# Fitting an antibody to an acidic patch on a DUF2442 domain

The site considered here, on a bacterial DUF2442 domain-containing protein, sets acidic side chains beside aliphatic and aromatic ones. An antibody Fv must cover the nonpolar surface while finding partners for any carboxylates it shields from water. Every structure and binding verdict below comes from computation, not measurement.

Target sequence: MDRATPLIRSVATPAHARVSIDASDGNRYEADLSSLSAVYCFPPDAAEWSRVSIDSDGLALVWASGFEVHVDQIIGLATRAEPIASRMVRS

Starting Fv: VH: EVQLQQSGAELVKPGASVKLSCKASGYTFTDYYIHWVKQRPGRGLEWIGRILVSYGYTKYNLKFKSKATLTVDKPSSTAYMQLSSLTSEDSAVYYCARSFRFSGSILDYWGQGTTLTVSS VL: QAVVTQESALTTSPGETVTLTCRSSTGAVAEDHSANWVQEKPRHLFTGLIGGTSNRFPGVPARFSGSLIGNKAALTITGAQTEDEAIYFCALVYQRVNVFGGGTKLTVL

Co-folded model of the target and the binder:
Amino acid sequence: MDRATPLIRSVATPAHARVSIDASDGNRYEADLSSLSAVYCFPPDAAEWSRVSIDSDGLALVWASGFEVHVDQIIGLATRAEPIASRMVRS
Amino acid sequence: EVQLQQSGAELVKPGASVKLSCKASGYTFTDYYIHWVKQRPGRGLEWIGRILVSYGYTKYNLKFKSKATLTVDKPSSTAYMQLSSLTSEDSAVYYCARSFRFSGSILDYWGQGTTLTVSS
Amino acid sequence: QAVVTQESALTTSPGETVTLTCRSSTGAVAEDHSANWVQEKPRHLFTGLIGGTSNRFPGVPARFSGSLIGNKAALTITGAQTEDEAIYFCALVYQRVNVFGGGTKLTVL
Repeated sequence: MDRATPLIRSVATPAHARVSIDASDGNRYEADLSSLSAVYCFPPDAAEWSRVSIDSDGLALVWASGFEVHVDQIIGLATRAEPIASRMVRS
Repeated sequence: EVQLQQSGAELVKPGASVKLSCKASGYTFTDYYIHWVKQRPGRGLEWIGRILVSYGYTKYNLKFKSKATLTVDKPSSTAYMQLSSLTSEDSAVYYCARSFRFSGSILDYWGQGTTLTVSS
Repeated sequence: QAVVTQESALTTSPGETVTLTCRSSTGAVAEDHSANWVQEKPRHLFTGLIGGTSNRFPGVPARFSGSLIGNKAALTITGAQTEDEAIYFCALVYQRVNVFGGGTKLTVL
């Protein structure tokens, strides 16, 4: 029995090597993955980076190059975490 | 030196279960997946599945999803595959192999294989 | 269910260039199939050669190279040596599942 592993509900790529995910735990995580740029299959530019998808089980981001990152690793590398609900409150 | 040392040959009866082991050394175990691969003569290689060592997450070839269970023991740097409800079709050599966690489909180092014989 | 197909056997001579191929039943092999090449020598000695179509693993001789040729993944041995006599498997990735070919027996005479 694991702690409820958050699922990735949506992903955005605000810049090369950066991701923002909305997770099933009600949080948004922003992570800078540039420390992984030496990995063989790391997408080399913003165009390839933006073609990310969420794996069918919701547990990972995947790129056509073969680069992949698990949600727990994204959370562990996150530079920001914030509740999604607070961001949606407005005028 | 990277090594994947697999357990010794097994002779088992149909209907039983067996647990095969794969002990890793020479690298940081938790940075990698461990994959399992089946080899039967004349039938090539079949990928069974993989486990992300750091978090225990698995992905299986659908053919093996009800047959194989992958686990790890991080303190001993050992990965396991349990095979259940054994039949003669499970007689094969089984390999473990690793892949880096961020390029998880790319297999670089392989174990020496464990021969499983299922015989009545 | 995808089927990966390789030549069953090829023969070459020392110093020759030989190319092994890896075909997908689903269509053209592309970079996202992340072709892996592995060498099997006697007594089940498996050695990874190439991952991600063209990335040679550390310690693998420079005579081994991987590429996409036409609609197939390819392993090229430039200047084959007698110790290259082995069985070569490719694997292609579909939805993070590896599918192996049947292997190519390379004979070096």

Numbering runs sequentially along each chain. Initially, heavy-chain Tyr33, Arg50 and Gly104 and light-chain Arg96 surround target Glu68. Each mutant is made from the parent sequence, the best design so far, and its changes carry forward only if they improve the prediction.

## Mutant 1

Valine goes in place of heavy-chain Leu52, which rests on target His70. Should this change be adopted, the target is predicted to be held more weakly. Valine scarcely reaches the histidine, and heavy-chain Arg50 loses its salt bridge to target Glu68. The branch is probably too short.

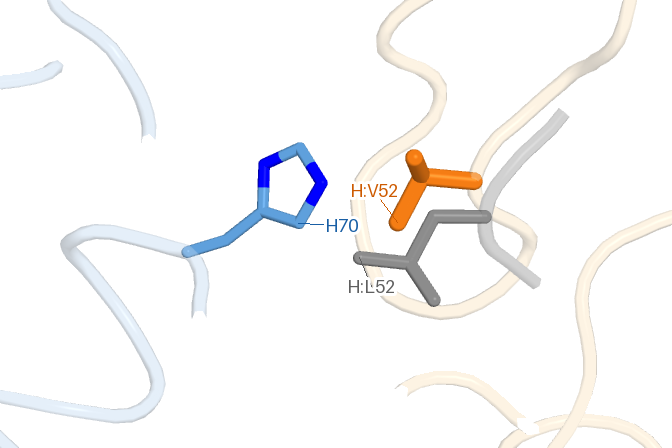
Valine (orange) in place of heavy-chain Leu52 (gray), beside target His70 (blue). These views use one predicted model apiece and draw its polar contacts as dashes; the text follows the consensus of the predictions, so the two can differ.

## Mutant 2

Tryptophan in place of heavy-chain Phe102 accompanies tyrosine in place of light-chain Gly52. The phenylalanine lies against target Leu36, Val39, Phe67, Val69 and Gln73 and pairs backbones with Glu68; the glycine grazes target Tyr40.

Here is the call for the pair: predicted binding is flat. Tryptophan preserves those contacts and tyrosine covers target Tyr40 and Cys41, but heavy-chain Phe100 and Ile106 lose their packing, perhaps cancelling the gain.

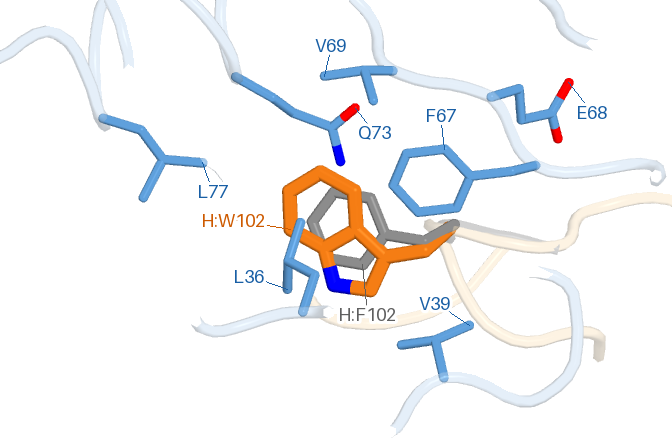
Tryptophan in place of heavy-chain Phe102, among target Leu36, Val39, Phe67, Val69 and Gln73.

## Mutant 3

Heavy-chain Ser103 brushes target Val39, Cys41, Gly66 and Glu68. For phenylalanine in its place, the computed call is no real difference. The ring meets target Tyr40 and Cys41 while heavy-chain Ile106 leaves that tyrosine, suggesting an even trade.

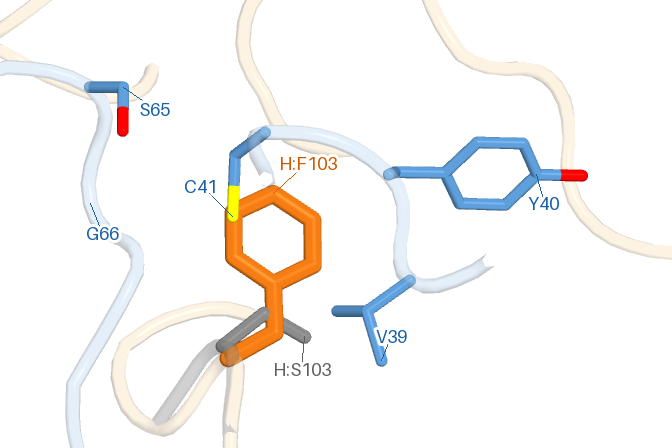
Phenylalanine in place of heavy-chain Ser103, near target Val39, Tyr40 and Cys41.

## Mutant 4

The heavy chain takes glutamine in place of Tyr55, which contacts target Asp72, and alanine in place of Gly104, whose backbone hydrogen-bonds to target Glu68. Should both be adopted, the target is expected to be held about equally tightly.

Glutamine keeps its contact, so a ring seems optional there. Alanine exchanges the hydrogen bond for packing.

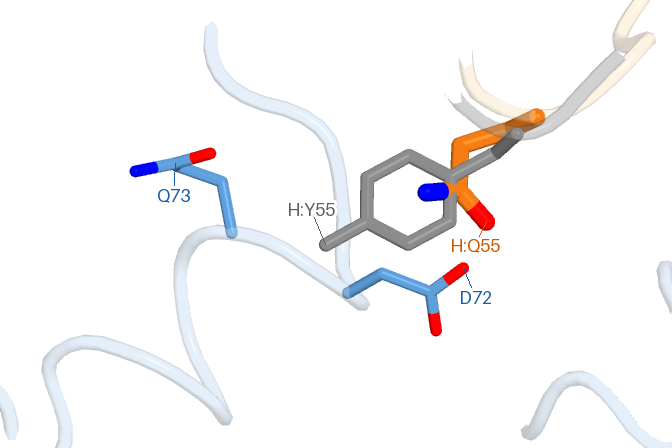
Glutamine in place of heavy-chain Tyr55, beside target Asp72 and Gln73.

## Mutant 5

Asparagine stands in place of heavy-chain Arg101, which leans on target Gln73. Here is the call: modelled binding is flat. Asparagine nearly loses that contact, implying that it contributes little.

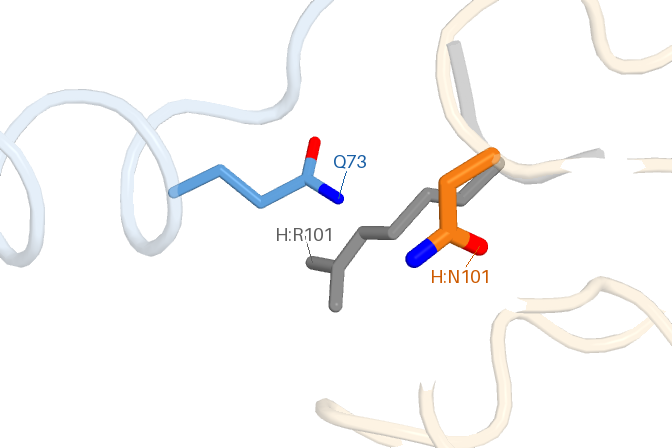
Asparagine in place of heavy-chain Arg101, beside target Gln73.

## Mutant 6

The heavy chain receives leucine in place of Arg101, against target Gln73, and phenylalanine in place of Ser103, loosely beside target Val39 and Cys41. The predicted call: worse.

Leucine retains its neighbour and phenylalanine spans target Val39, Tyr40 and Cys41, but heavy-chain Phe100 leaves the valine. Since the phenylalanine alone is tolerated, suspicion falls on leucine or the combination.

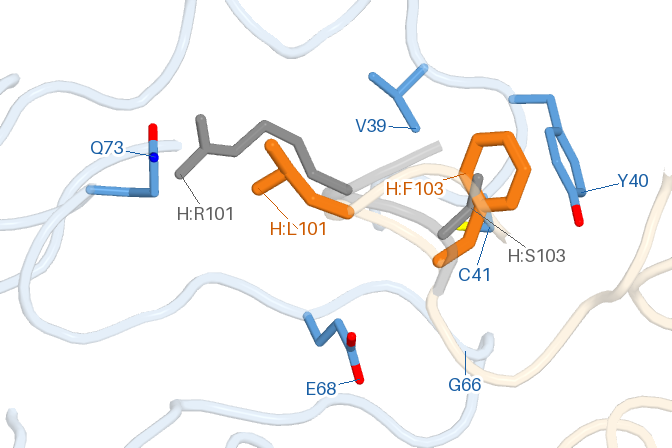
Leucine and phenylalanine in place of heavy-chain Arg101 and Ser103, with target Val39, Tyr40, Cys41 and Gln73.

## Mutant 7

Leucine goes in place of heavy-chain Tyr57, which hydrogen-bonds to target Thr5 and Asp72 and lies on His70. The light chain takes methionine in place of Gly52, near target Tyr40, and tyrosine in place of Ser54, which has no steady partner. Should these be adopted, the target is predicted to be held far more weakly.

Leucine keeps only target His70. Methionine reaches target Tyr40, Cys41 and Ser65, while the new tyrosine remains unengaged. The lost hydrogen bonds are a plausible cause, though not an isolated one.

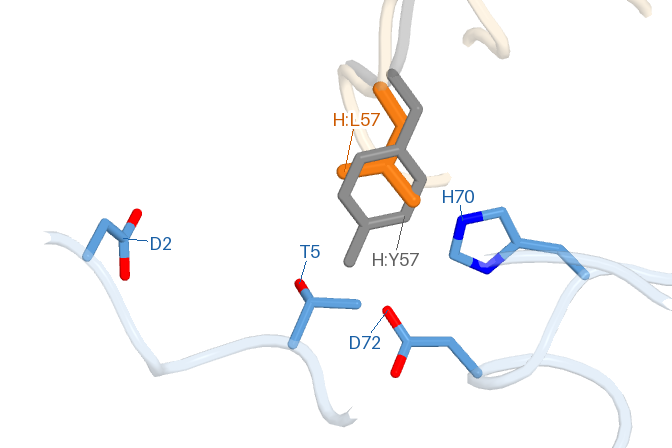
Leucine in place of heavy-chain Tyr57, with target Asp2, Thr5, His70 and Asp72.

## Mutant 8

The heavy chain takes valine in place of Lys59, which salt-bridges to target Asp55, and glycines in place of Phe102, on the nonpolar patch, and its lightly engaged neighbour Ser103. Here is the call: computed binding is sharply down.

The salt bridge disappears and the glycines merely skim the surface. Lost packing, lost charge pairing and a floppier loop may all contribute.

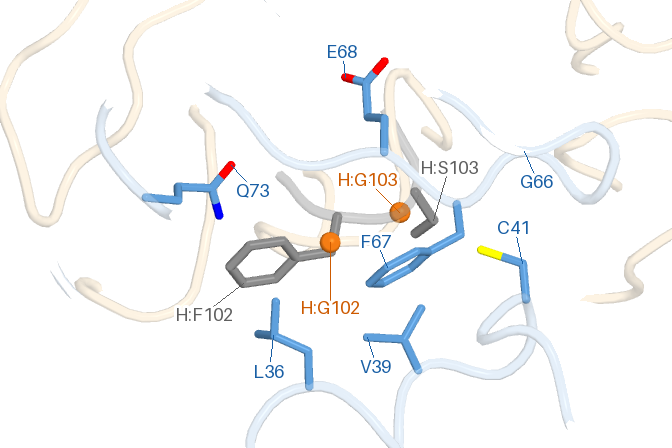
Glycines in place of heavy-chain Phe102 and Ser103, with target Leu36, Val39, Cys41 and Phe67.

## Mutant 9

Threonine in place of heavy-chain Tyr33 joins aspartate in place of heavy-chain Gly104. Both original residues hydrogen-bond to target Glu68. The predicted call: far worse.

No reliable bound arrangement emerges, so contacts cannot be read. Repulsion between the new aspartate and that glutamate is one possibility.

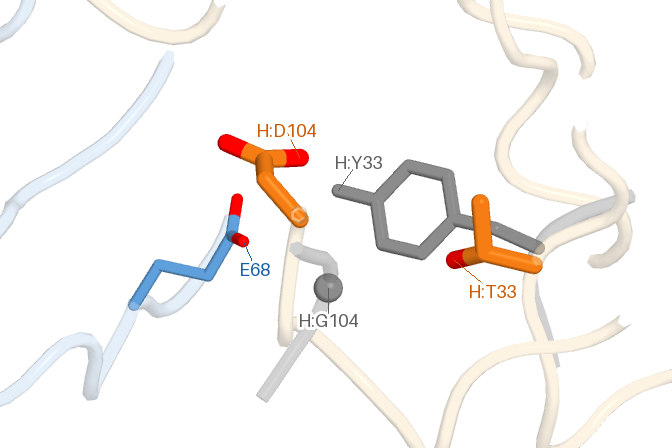
Threonine and aspartate in place of heavy-chain Tyr33 and Gly104, overlaid on the parent's pose beside target Glu68.

## Mutant 10

Arginine goes in place of heavy-chain Tyr33, a hydrogen-bond partner of target Glu68. Should it be adopted, the expected hold is much weaker.

Arginine does form a salt bridge with the glutamate, so the contacts leave the decline unexplained. Another positive charge may crowd a carboxylate already served by heavy-chain Arg50 and light-chain Arg96.

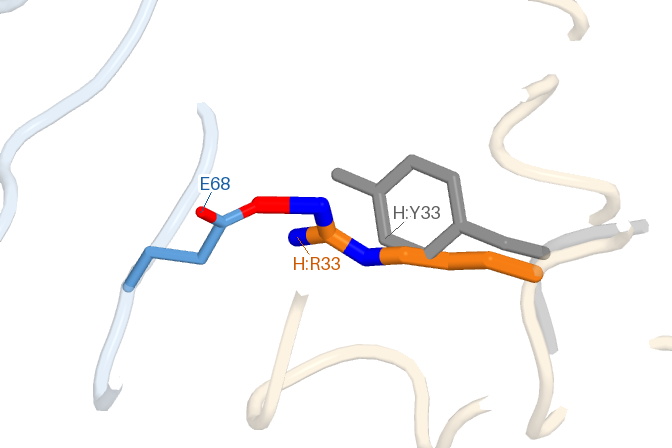
Arginine in place of heavy-chain Tyr33, beside target Glu68.

## Mutant 11

The heavy chain has leucine in place of Tyr57, which engages target Thr5, His70 and Asp72, and valine in place of Phe100, which touches target Val39. Here is the call: predicted binding is far down.

Valine shifts to target Tyr40, and leucine again retains only His70. Hydrogen bonds appear elsewhere, but apparently cannot replace the tyrosine's.

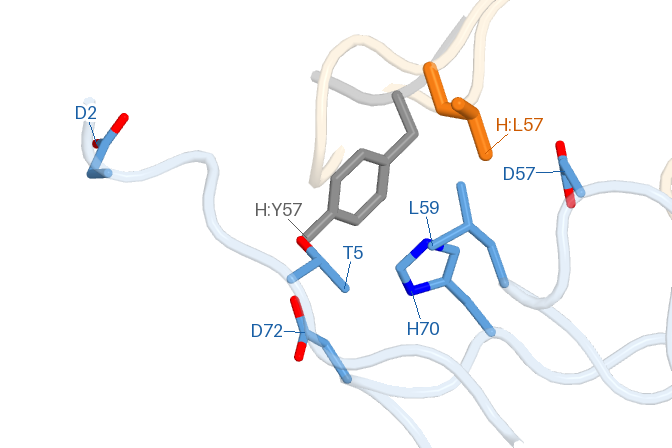
Leucine in place of heavy-chain Tyr57, with target Thr5, Asp57, Leu59, His70 and Asp72.

## Mutant 12

Serine goes in place of the same heavy-chain Tyr57, and glutamate in place of heavy-chain Ser105, which grazes target Glu68. The computed call: far worse.

Serine contacts only target His70, and the new carboxylate sits near target Glu68. Missing hydrogen bonds and repulsion could both matter.

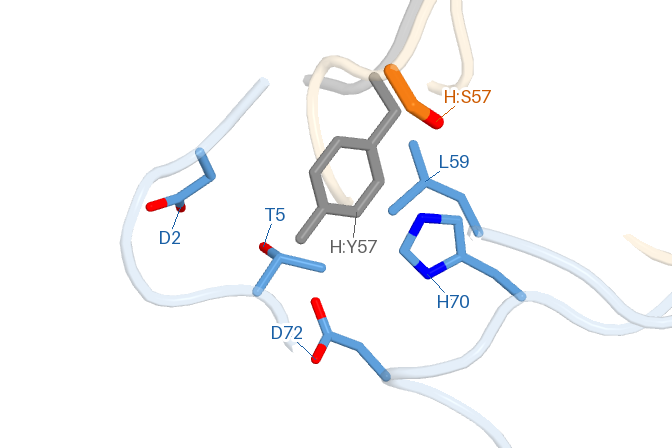
Serine in place of heavy-chain Tyr57, with target Thr5, His70 and Asp72.

## Mutant 13

Lysine stands in place of heavy-chain Ser103, which lightly touches target Val39, Cys41, Gly66 and Glu68. Should it be adopted, the target is predicted to be held more weakly.

Like phenylalanine here, lysine meets target Tyr40 and Cys41 as heavy-chain Ile106 loses its contact. It also brings a charge without a salt bridge, which may explain the difference.

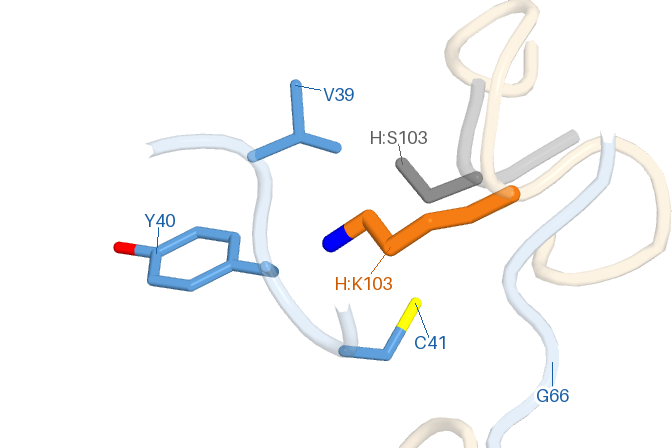
Lysine in place of heavy-chain Ser103, near target Val39, Tyr40 and Cys41.

## Mutant 14

Aspartate goes in place of light-chain Gln95, which has no lasting target contact. Here is the call: predicted binding is up, and this becomes the parent sequence.

Aspartate hydrogen-bonds to both the backbone and side chain of target Ser56. A short acceptor seems to fit well enough to outweigh nearby target Asp55.

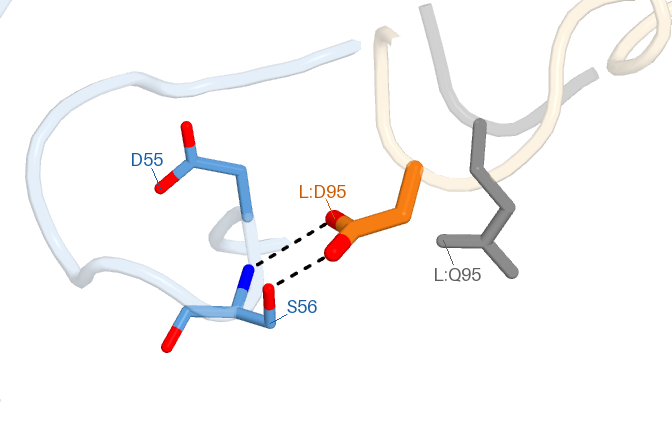
Aspartate in place of light-chain Gln95, beside target Asp55 and Ser56.

## Mutant 15

The heavy chain takes glycine in place of the unengaged Ser54 and phenylalanine in place of Ile106, which rests on target Tyr40. Glycine also goes in place of light-chain Asp32, against target Ala64. The predicted call is better, so all three enter the parent sequence.

Phenylalanine settles on target Cys41 and Gly66. Neither glycine makes much contact, but light-chain Glu31 now meets target Ala64 and Ser65. The fit probably improves, although no single change can claim credit.

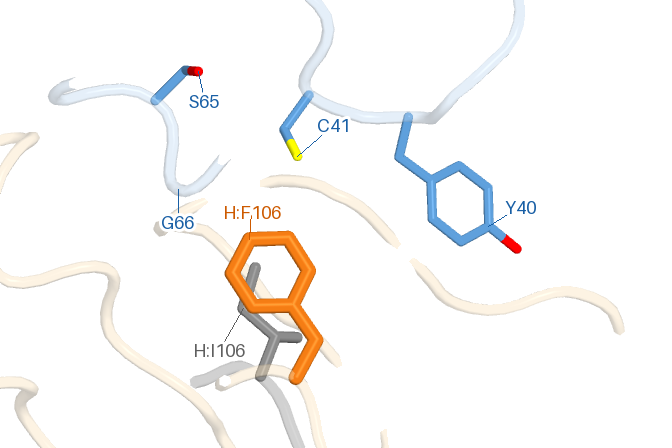
Phenylalanine in place of heavy-chain Ile106, with target Tyr40, Cys41, Ser65 and Gly66.

## Mutant 16

The heavy chain receives phenylalanine in place of Tyr55, now against target Asp72 and Gln73, and arginine in place of Tyr57, which engages target Thr5, His70 and Asp72. Should both be adopted, the target is predicted to be held more tightly. Both are kept.

Phenylalanine preserves the packing. Arginine retains the contacts with target Thr5 and His70 and adds salt bridges to Asp2 and Asp72. Its reach and charge make it the likelier contributor, though it is not tested alone.

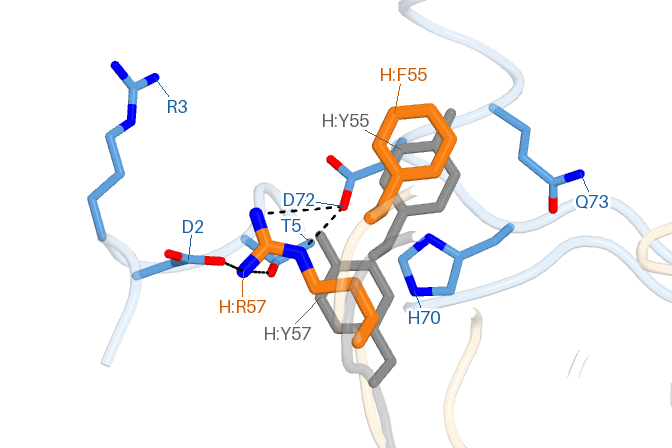
Phenylalanine and arginine in place of heavy-chain Tyr55 and Tyr57, with target Asp2, Thr5, His70, Asp72 and Gln73.

## Mutant 17

The light chain takes phenylalanine in place of Asn55, against target Tyr40, and tyrosine in place of Arg96, which salt-bridges to target Asp55 and touches Ala60 and Val62. Here is the call: modelled binding is steeply down.

Phenylalanine keeps its partner, whereas tyrosine abandons the arginine's contacts for a hydrogen bond to target Asp57. Removing a positive charge from these acidic surroundings is the likelier fault.

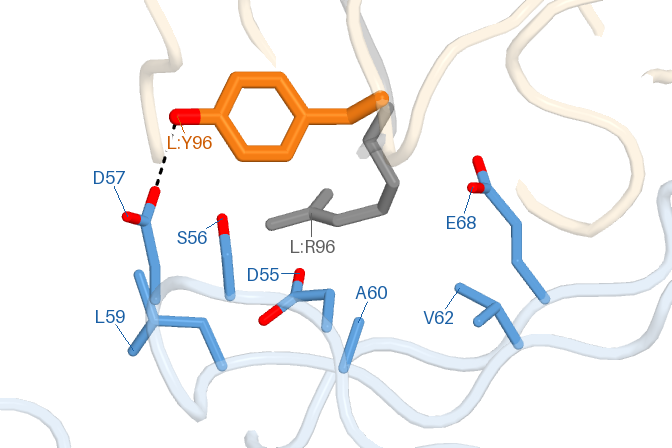
Tyrosine in place of light-chain Arg96, with target Asp55, Asp57, Ala60 and Val62.

## What the target asks of a binder

The best design is mutant 16, which includes the changes from mutants 14 and 15 and is predicted to bind far better than the starting Fv.

Final Fv: VH: EVQLQQSGAELVKPGASVKLSCKASGYTFTDYYIHWVKQRPGRGLEWIGRILVGFGRTKYNLKFKSKATLTVDKPSSTAYMQLSSLTSEDSAVYYCARSFRFSGSFLDYWGQGTTLTVSS VL: QAVVTQESALTTSPGETVTLTCRSSTGAVAEGHSANWVQEKPRHLFTGLIGGTSNRFPGVPARFSGSLIGNKAALTITGAQTEDEAIYFCALVYDRVNVFGGGTKLTVL

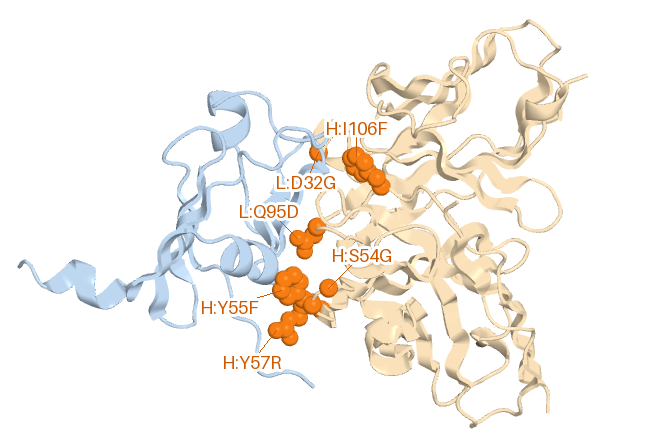
The final complex, with the target pale blue, the binder pale orange and the changed side chains as orange spheres.

The predictions favor arginines facing the target's acids: heavy-chain Arg50 at Glu68, heavy-chain Arg57 at Asp2 and Asp72, and light-chain Arg96 at Asp55. They also favor a large aromatic at heavy-chain 102 over the nonpolar patch and a short acceptor at light-chain 95 for target Ser56. Phenylalanines at heavy-chain 55 and 106 are supported only in combination with other changes.

They disfavor shortening heavy-chain Leu52 and, judging from combined changes, leucine or serine at heavy-chain 57 and acids beside target Glu68. Positive charge needs careful placement even on this acidic surface: arginine at heavy-chain 33 and lysine at heavy-chain 103 both weaken predicted binding.